User: The target is the bacterial toxin HicA: MGKKEKILEQARRNPQGLSFDDFESLLLLCRWELKRQRGSHRFWYSPNKYRISIQPMKDGKAKAYQVKQFLETYDRENG
The starting binder is an antibody Fv: VH: QVQLQQSGAELVRPGTSVKVSCKASGYTFTFYSMEWIKQRPGQGLEWIGVISPNDGSANYNEKFRVKATLTADKSSSTAYMQLSSLTSDDSAVYFCARGWLDYWGQGTLVTVSA VL: DIVMTQAAPSVPVTPGESVSISCRSSKSFVDEDGNALLFWFLQRPGQSPQVLIYRASTRYSGVPDRFSGSGSGTAFTLRISRVEAEDVGVYYCMQGVEDPYTFGSGTRLEIK

Here is the predicted structure of the unmutated complex.
């Protein structure tokens, strides 16, 4: 199981526990593109050009609902 | 204008290592992943792996997991691939390509010769 | 690993006519919107590969409309209408669904 698959499994099992840095590494390893940031918001585009906006929590973790948005889109595109 | 400029051809001995570079310009290096692809003469294309330039996280084709090491230097917008323990089977053209393979480097010929 | 099969190693064509190049995958690609992550590349002699089609049927920016992609599931086709001399080269399909990304063996387009 490679690095991408390990982070992806972490995101599915415990989205609340995923660090924001690991989330963005996962996005890159899944070939999502960072287009823009405004303040703490970062806008990422999927290979099929679906956009999500993400931002870290105060403790440096990803927001669970944003991880779930990513997973839904990822599963739709890579299914 | 997006460009991926790869380092020049290498003529090396078996058992040594080589490091190929891929310098990106015309876009923000950390916004895309970088892929590496092998093409032996008269052969098809093989995907080696992908790197996240943000933290250097990489995912590899299992066939290349021990052969190739991918790194990236954010400050120079340059991705690297090191090939170790070279054999004649490693003689090939190696390409870097930006995520989803929309822009490719010109290729780097590596020739492993006794 | 997903195996991508291009059964024809070469395809002859008369300039101005149409040709189709086939690609089959060992795994069915599930895609709710018909946008399988299936790519087509052209490698002209002495050049790097260039992307023609992504998402099975979407032309990359700047690619002429005489190139079209179709297919779903396990079977995919690249169609080239009104073939020109500049279309000579090797055509590869690739799946971008899972790592490792895998390419077909290539189909060389030959002018009769």
């Amino acid at each position: 199981m490679g690095k991408k698959e390990k982070i992806l499994e972490q995101a599915r099992r415990n989205p609340q526990g995923l660090s924001f840095d690991d989330f963005e590494s996962l996005l890159l390893l899944c070939r999502w593109e960072l287009k823009r940031q405004r303040g703490s918001h970062r806008f990422w585009y999927s290979p099929n050009k679906y956009r999500i906006s993400i931002q870290p929590m105060k403790d440096g973790k990803a927001k669970a609902y944003q991880v779930k948005q990513f997973l839904e889109t990822y599963d739709r595109e890579n299914g | 204008q997006v460009q991926l400029q790869q380092s020049g051809a290498e003529l090396v001995r078996p058992g040594t290592s080589v490091k190929v570079s891929c310098k990106a310009s015309g876009y923000t290096f950390t916004f895309y992943s970088m892929e590496w692809i092998k093409q032996r003469p008269g052969q098809g294309l093989e995907w080696i792996g992908v790197i996240s330039p943000n933290d250097g996280s990489a995912n590899y084709n299992e066939k290349f997991r021990v052969k190739a090491t991918l790194t990236a230097d954010k400050s120079s917008s340059t991705a690297y691939m090191q090939l170790s323990s070279l054999t004649s089977d490693d003689s090939a053209v190696y390409f870097c390509a930006r995520g989803w393979l929309d822009y490719w480097g010109q290729g780097t010929l590596v020739t492993v010769s006794a | 690993d997903i195996v991508m099969t291009q059964a024809a190693p070469s395809v002859p064509v008369t300039p101005g006519e149409s040709v189709s190049i086939s690609c089959r995958s060992s795994k069915s690609f599930v895609d709710e919107d018909g946008n399988a992550l299936l790519f087509w590349f052209l490698q002209r002699p002495g050049q790097s590969p260039q992307v023609l089609i992504y998402r099975a049927s979407t032309r990359y920016s700047g690619v002429p409309d005489r190139f079209s992609g179709s297919g779903s599931g396990t079977a995919f086709t690249l169609r080239i209408s009104r073939v020109e001399a500049e279309d000579v080269g090797v055509y590869y399909c690739m799946q971008g669904v899972e790592d490792p990304y895998t390419f077909g063996s290539g189909t060389r387009l030959e002018i009769k």
Where does it sit on the toxin?

Advisor: Every structure and outcome here comes from a prediction, so real binding may differ. Numbering is sequential along each chain.

Target R31 forms salt bridges with VH E35 and VL D99 and a hydrogen bond with VL Y101, while VH W100 lies against it. Around this centre, VH meets the target's N-terminus, its helix bearing S25, L28 and L29, and its strand at E33 and L34. VL reaches target N48, R76 and N78.

User: Does R to H at position 55 of VL, in CDR-L2, weaken or strengthen binding?

Advisor: It weakens predicted binding greatly, so the starting design remains the baseline. The arginine rests on target N48 and hydrogen bonds to its backbone. Histidine may be too short to do this, but the variant cannot be placed reliably, so its contacts are unknown.

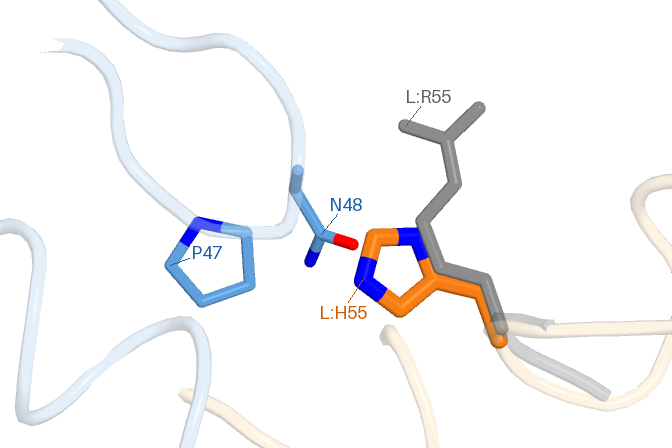
R to H at VL position 55, overlaid on the earlier pose, with the old side chain gray, the new one orange and target P47 and N48 blue. These views use one predicted model apiece and draw its polar contacts as dashes; the discussion ignores those that don't recur across predictions.

User: Say whether E to Y at position 32 of VL, in CDR-L1, hurts or helps.

Advisor: Neither, in the prediction, and the baseline stays. Both residues lie against target R76. Tyrosine adds a backbone hydrogen bond to it, VL D33 bonds to target Y50, and VH W100 reaches target S46, yet these additions bring no clear gain.

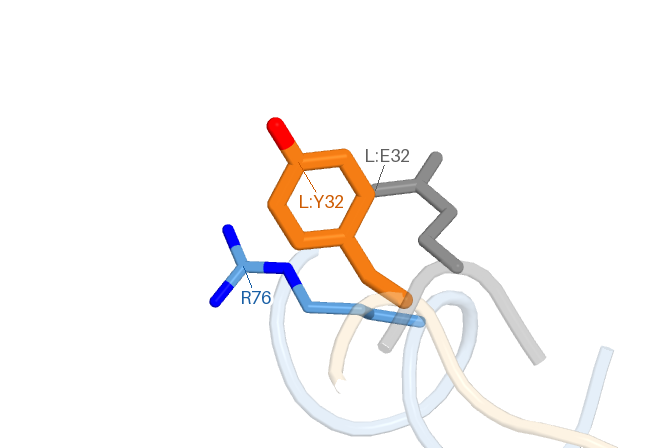
E to Y at VL position 32, beside target R76.

User: Would a design with S to Q at position 33 of VH, D to E at position 33 of VL and Y to T at position 54 of VL bind more weakly than the baseline, or more strongly?

Advisor: Much more weakly, the prediction suggests, so it is dropped. The original residues only graze the target: VH S33 at L28 and R31, VL D33 at R76, and VL framework Y54 at P47 and K49. No dependable pose emerges, and no single edit can be blamed.

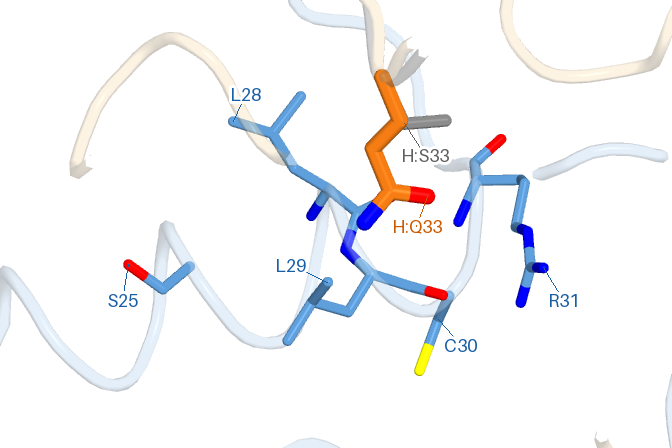
S to Q at VH position 33, overlaid on the earlier pose near target L28, L29 and R31.

User: Does combining F to R at position 31 of VH, D to E at position 31 of VL and E to Y at position 32 of VL weaken or strengthen binding?

Advisor: It strengthens predicted binding, and all three edits enter the baseline. In CDR-H1, arginine keeps phenylalanine's contact with target L34, but hydrogen bonds to the backbone of target K35 in place of L34. VL position 31 loses its faint touch on target R76, while VL Y32 lies against that residue. The tyrosine is neutral alone, so the gain presumably needs at least one of the other edits.

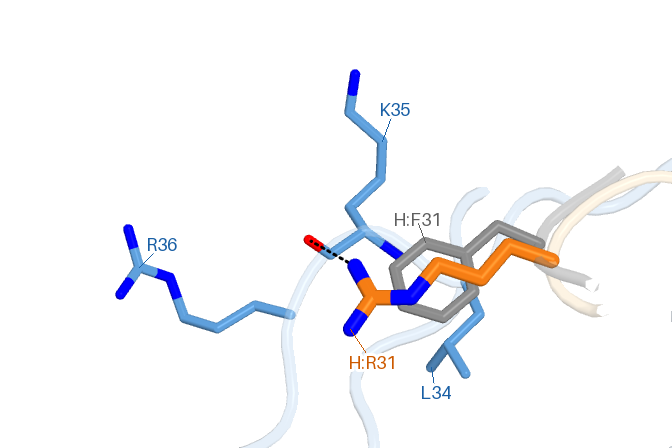
F to R at VH position 31, with target L34, K35 and R36.

User: Say whether S to A at position 52 of VH, in CDR-H2, hurts or helps.

Advisor: It is predicted to help, and joins the baseline. Serine touches target S25, L28 and L29. Alanine keeps the leucine contacts, and VH N54 gains a hydrogen bond to target S25. A small nonpolar side chain probably suits those leucines better than a hydroxyl does.

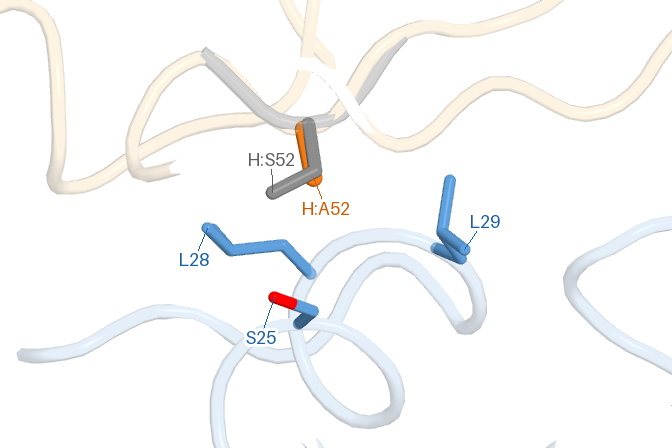
S to A at VH position 52, with target S25, L28 and L29.

User: Would S to K at position 57 of VH, in the same loop, make binding weaker or stronger?

Advisor: Probably neither; predicted binding is roughly equal, so serine stays. Lysine keeps the contact with target K3, reaches I7 and forms a salt bridge with D22. The cost of ordering and desolvating a long charged side chain may cancel the benefit.

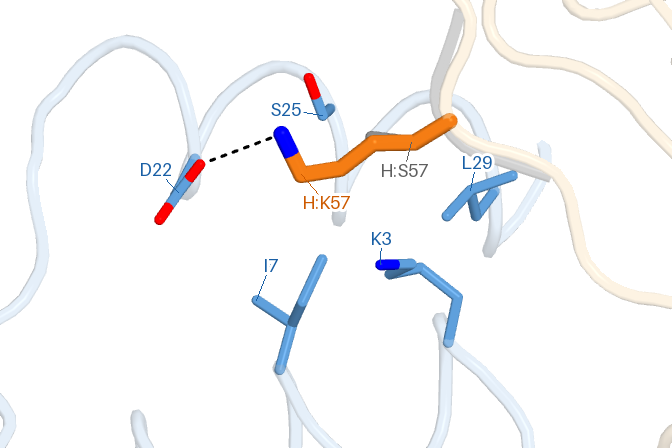
S to K at VH position 57, with target K3, I7 and D22.

User: Does S to D at position 57 of VH weaken or strengthen binding?

Advisor: It sharply weakens modelled binding and is discarded. Aspartate still touches target K3 and bonds to target S25, but VH N54 loses its own bond to that serine. It also puts negative charge near target D22, already close to VH D55, so repulsion is a likely cause.

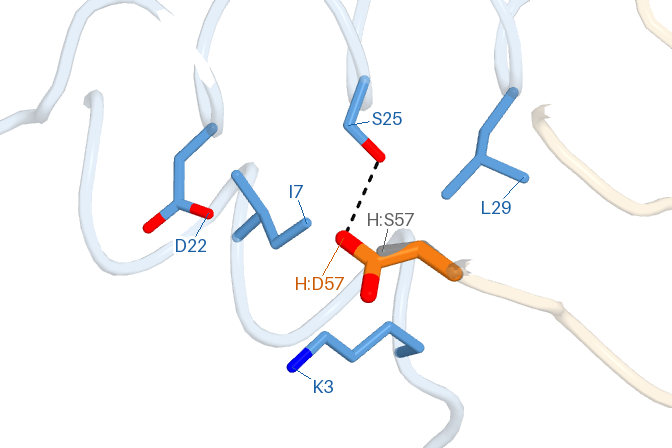
S to D at VH position 57, with target K3, D22 and S25.

User: Say whether A to L at position 52 of VH hurts or helps.

Advisor: It is expected to hurt badly, so alanine stays. Alanine fits against target L28 and L29, whereas the leucine design has no trustworthy pose. The space is probably too tight for a larger side chain, even a nonpolar one.

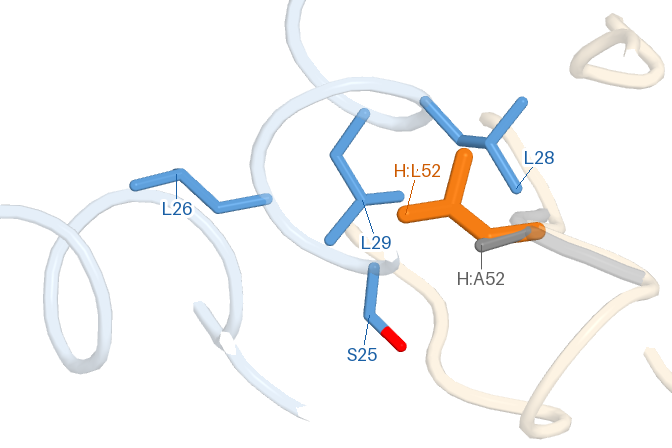
A to L at VH position 52, overlaid on the earlier pose near target S25, L28 and L29.

User: Would Y to S at position 32 of VH, in CDR-H1, give weaker or stronger binding than the baseline?

Advisor: Stronger, by the prediction, and this becomes the baseline. Serine touches and hydrogen bonds to target E33, as tyrosine does. The difference appears in CDR-H3: VH R98 gains a salt bridge with target E33, and VH W100 spreads onto target E33 and K35. Removing the ring plausibly lets that loop close in.

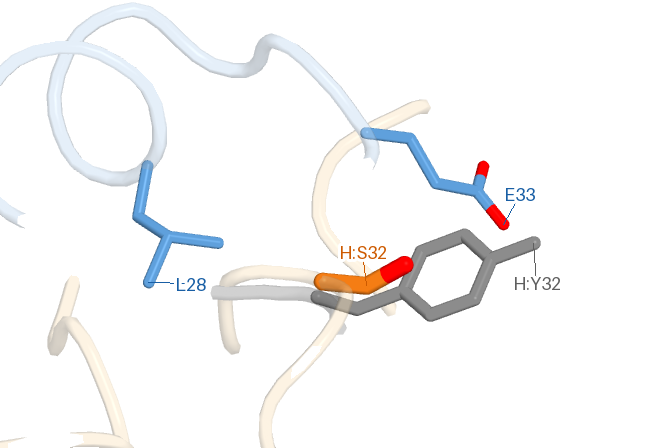
Y to S at VH position 32, with target L28 and E33.

User: Does W to Y at position 100 of VH, in CDR-H3, weaken or strengthen binding?

Advisor: Neither; computed binding is steady, and tryptophan stays. It bonds to the backbone of target R31 and covers a broad patch including E33, K35, Y45, P47 and K49. Tyrosine keeps only target P47, bonding to its backbone. The contacts do not explain why so much can be lost harmlessly.

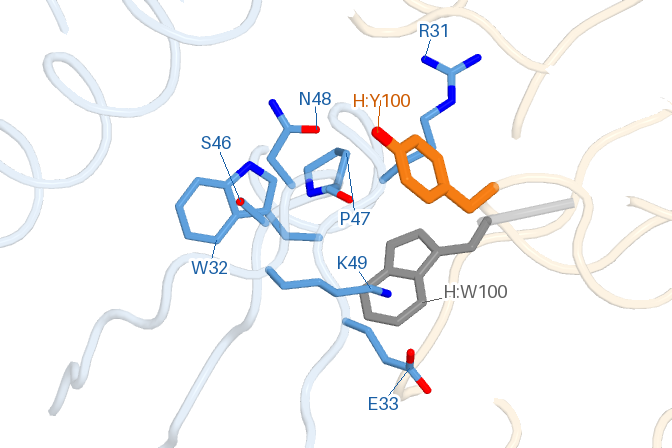
W to Y at VH position 100, with target R31, E33, P47 and K49.

User: Say whether it hurts or helps to combine R to K at position 31 of VH, R to N at position 98 of VH and Y to W at position 54 of VL.

Advisor: Neither, as modelled, so the baseline holds. VH K31 preserves the backbone bond and contact with target L34, and VL W54 lies on target K49 as tyrosine does. VH N98 gives up the salt bridge with target E33, and VL L37 leaves target E77. That bridge seems dispensable, at least in this combination.

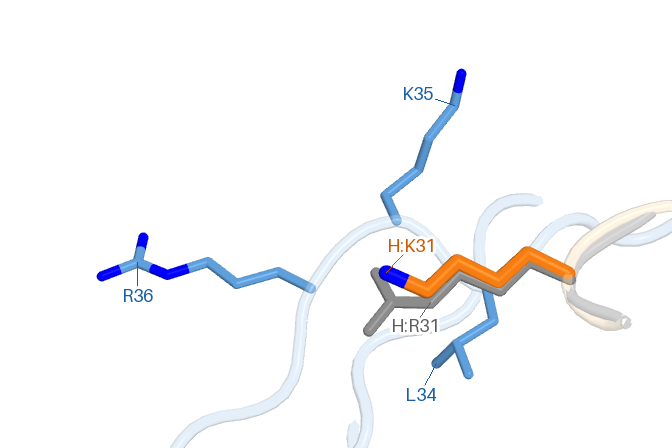
R to K at VH position 31, with target L34, K35 and R36.

User: Would the design with S to G at position 32 of VH bind more weakly or more strongly?

Advisor: About equally, the prediction says, and serine is retained. Glycine loses the hydrogen bond to target E33 and just brushes target L28. This suggests that serine's advantage over tyrosine lies more in its small size than in its hydroxyl.

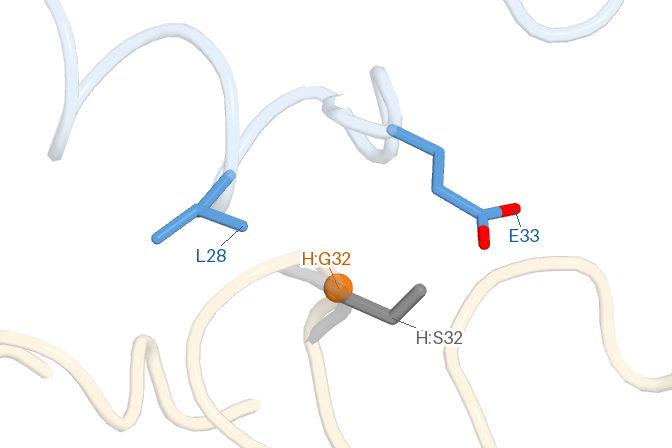
S to G at VH position 32, with target L28 and E33.

User: Does S to D at position 32 of VH weaken or strengthen binding?

Advisor: It weakens predicted binding severely and is not kept. The hydrogen bond to target E33 gives way to two neighbouring negative charges. VH R98 loses its salt bridge, and VH W100 loses target E33 and K35. Repulsion probably unsettles this whole patch.

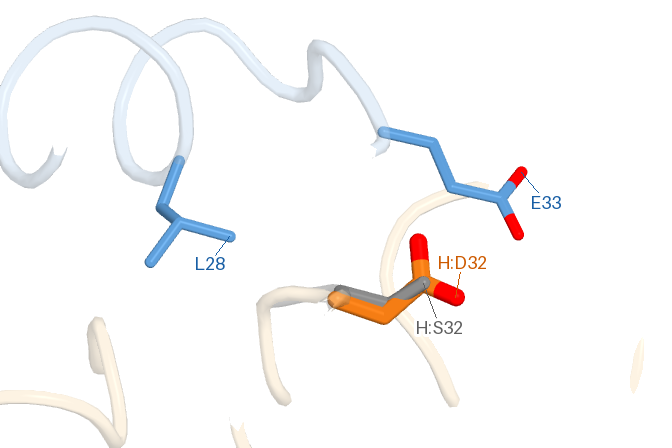
S to D at VH position 32, with target L28 and E33.

User: Say whether these VL edits together hurt or help: Y to T at position 32, L to Y at position 37 and Y to F at position 101.

Advisor: They hurt predicted binding, and the baseline is unchanged. In CDR-L1, T32 trades the ring's contacts with target Y50 and R76 for a bond to the R76 backbone, while Y37 adds a bond to target E77 and touches target P47. In CDR-L3, F101 still meets target R31 but lacks the hydroxyl to bond with it. VH R98 and W100 also lose target E33. The losses may outweigh the new bonds, but the edits' separate effects are unknown.

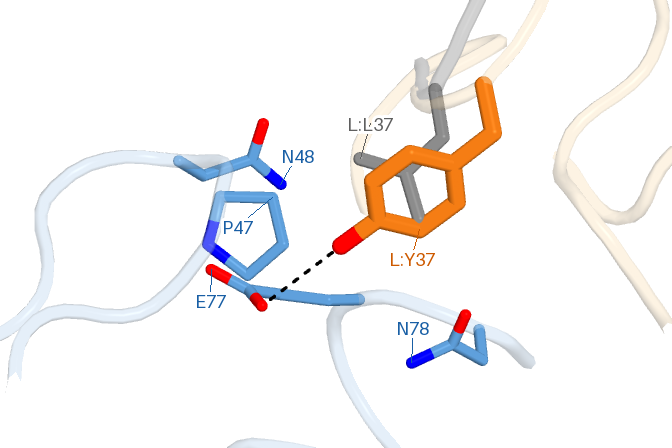
L to Y at VL position 37, with target P47 and E77.

User: Would N to K at position 54 of VH, S to F at position 57 of VH and Y to E at position 32 of VL together make binding weaker or stronger?

Advisor: Far weaker, by the prediction, so none is carried forward. VH K54 swaps the bond to target S25 for salt bridges with target D21 and E24, and VH F57 adds contacts with target I7 and S25. VL E32 loses target Y50 and R76. The lost contacts may matter more than the new ones, though they do not clearly explain so large a drop.

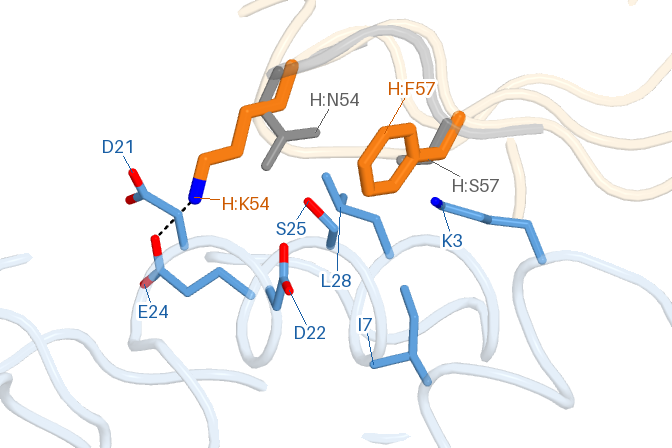
N to K at VH position 54 and S to F at VH position 57, with target I7, D21, E24 and S25.

User: Does combining S to N at position 32 of VH, N to W at position 54 of VH and Y to R at position 101 of VL weaken or strengthen binding?

Advisor: It greatly weakens computed binding, and the baseline stands. Each position loses a hydrogen bond, to target E33, S25 and R31 respectively. VH W54 hardly reaches target L28, VH R98 loses its salt bridge, and VL R101 brings positive charge beside target R31. Any of these could contribute.

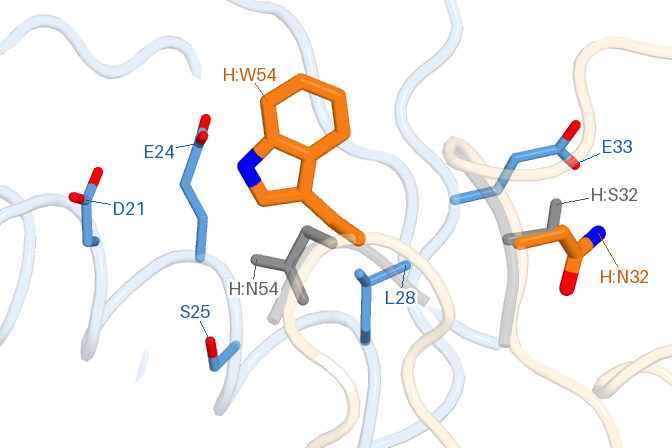
N to W at VH position 54 and S to N at VH position 32, with target S25, L28 and E33.

User: Which design is best overall?

Advisor: The predictions favor this one: VH: QVQLQQSGAELVRPGTSVKVSCKASGYTFTRSSMEWIKQRPGQGLEWIGVIAPNDGSANYNEKFRVKATLTADKSSSTAYMQLSSLTSDDSAVYFCARGWLDYWGQGTLVTVSA VL: DIVMTQAAPSVPVTPGESVSISCRSSKSFVEYDGNALLFWFLQRPGQSPQVLIYRASTRYSGVPDRFSGSGSGTAFTLRISRVEAEDVGVYYCMQGVEDPYTFGSGTRLEIK

In VH it carries F to R at position 31, Y to S at position 32 and S to A at position 52. In VL it carries D to E at position 31 and E to Y at position 32. Its predicted binding is far better than the starting design's, and its interface is modelled with confidence.

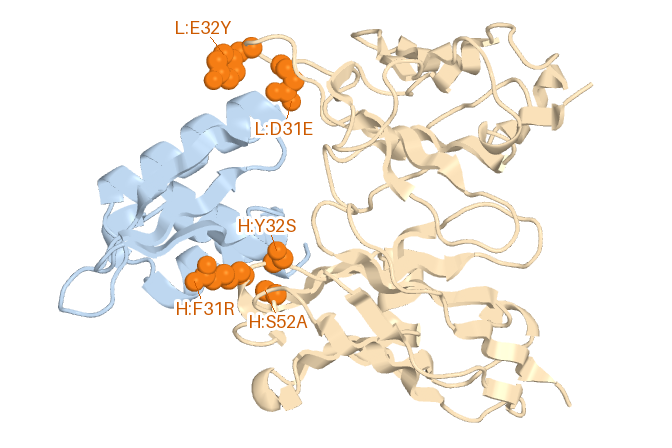
The final complex, with the target pale blue, the binder pale orange and side chains that differ from the start as orange spheres.

User: What does this target want from a binder?

Advisor: The favored design surrounds target R31 with acids at VH 35 and VL 99, a hydrogen-bonding tyrosine at VL 101, and an aromatic at VH 100, where tryptophan and tyrosine do about equally well. VH N59 holds the target's N-terminus, and VL 55 prefers arginine to histidine beside target N48.

The clearest predicted gains come from small side chains: alanine at VH 52 against target L28 and L29, and serine at VH 32 beside target E33, where glycine also serves. Arginine at VH 31 with glutamate and tyrosine at VL 31 and 32 is supported only as a set.

The predictions disfavor bulk at VH 52, and acids at VH 32 or 57, which face target E33 and D22. Extra contacts, even salt bridges, do not by themselves promise better predicted binding.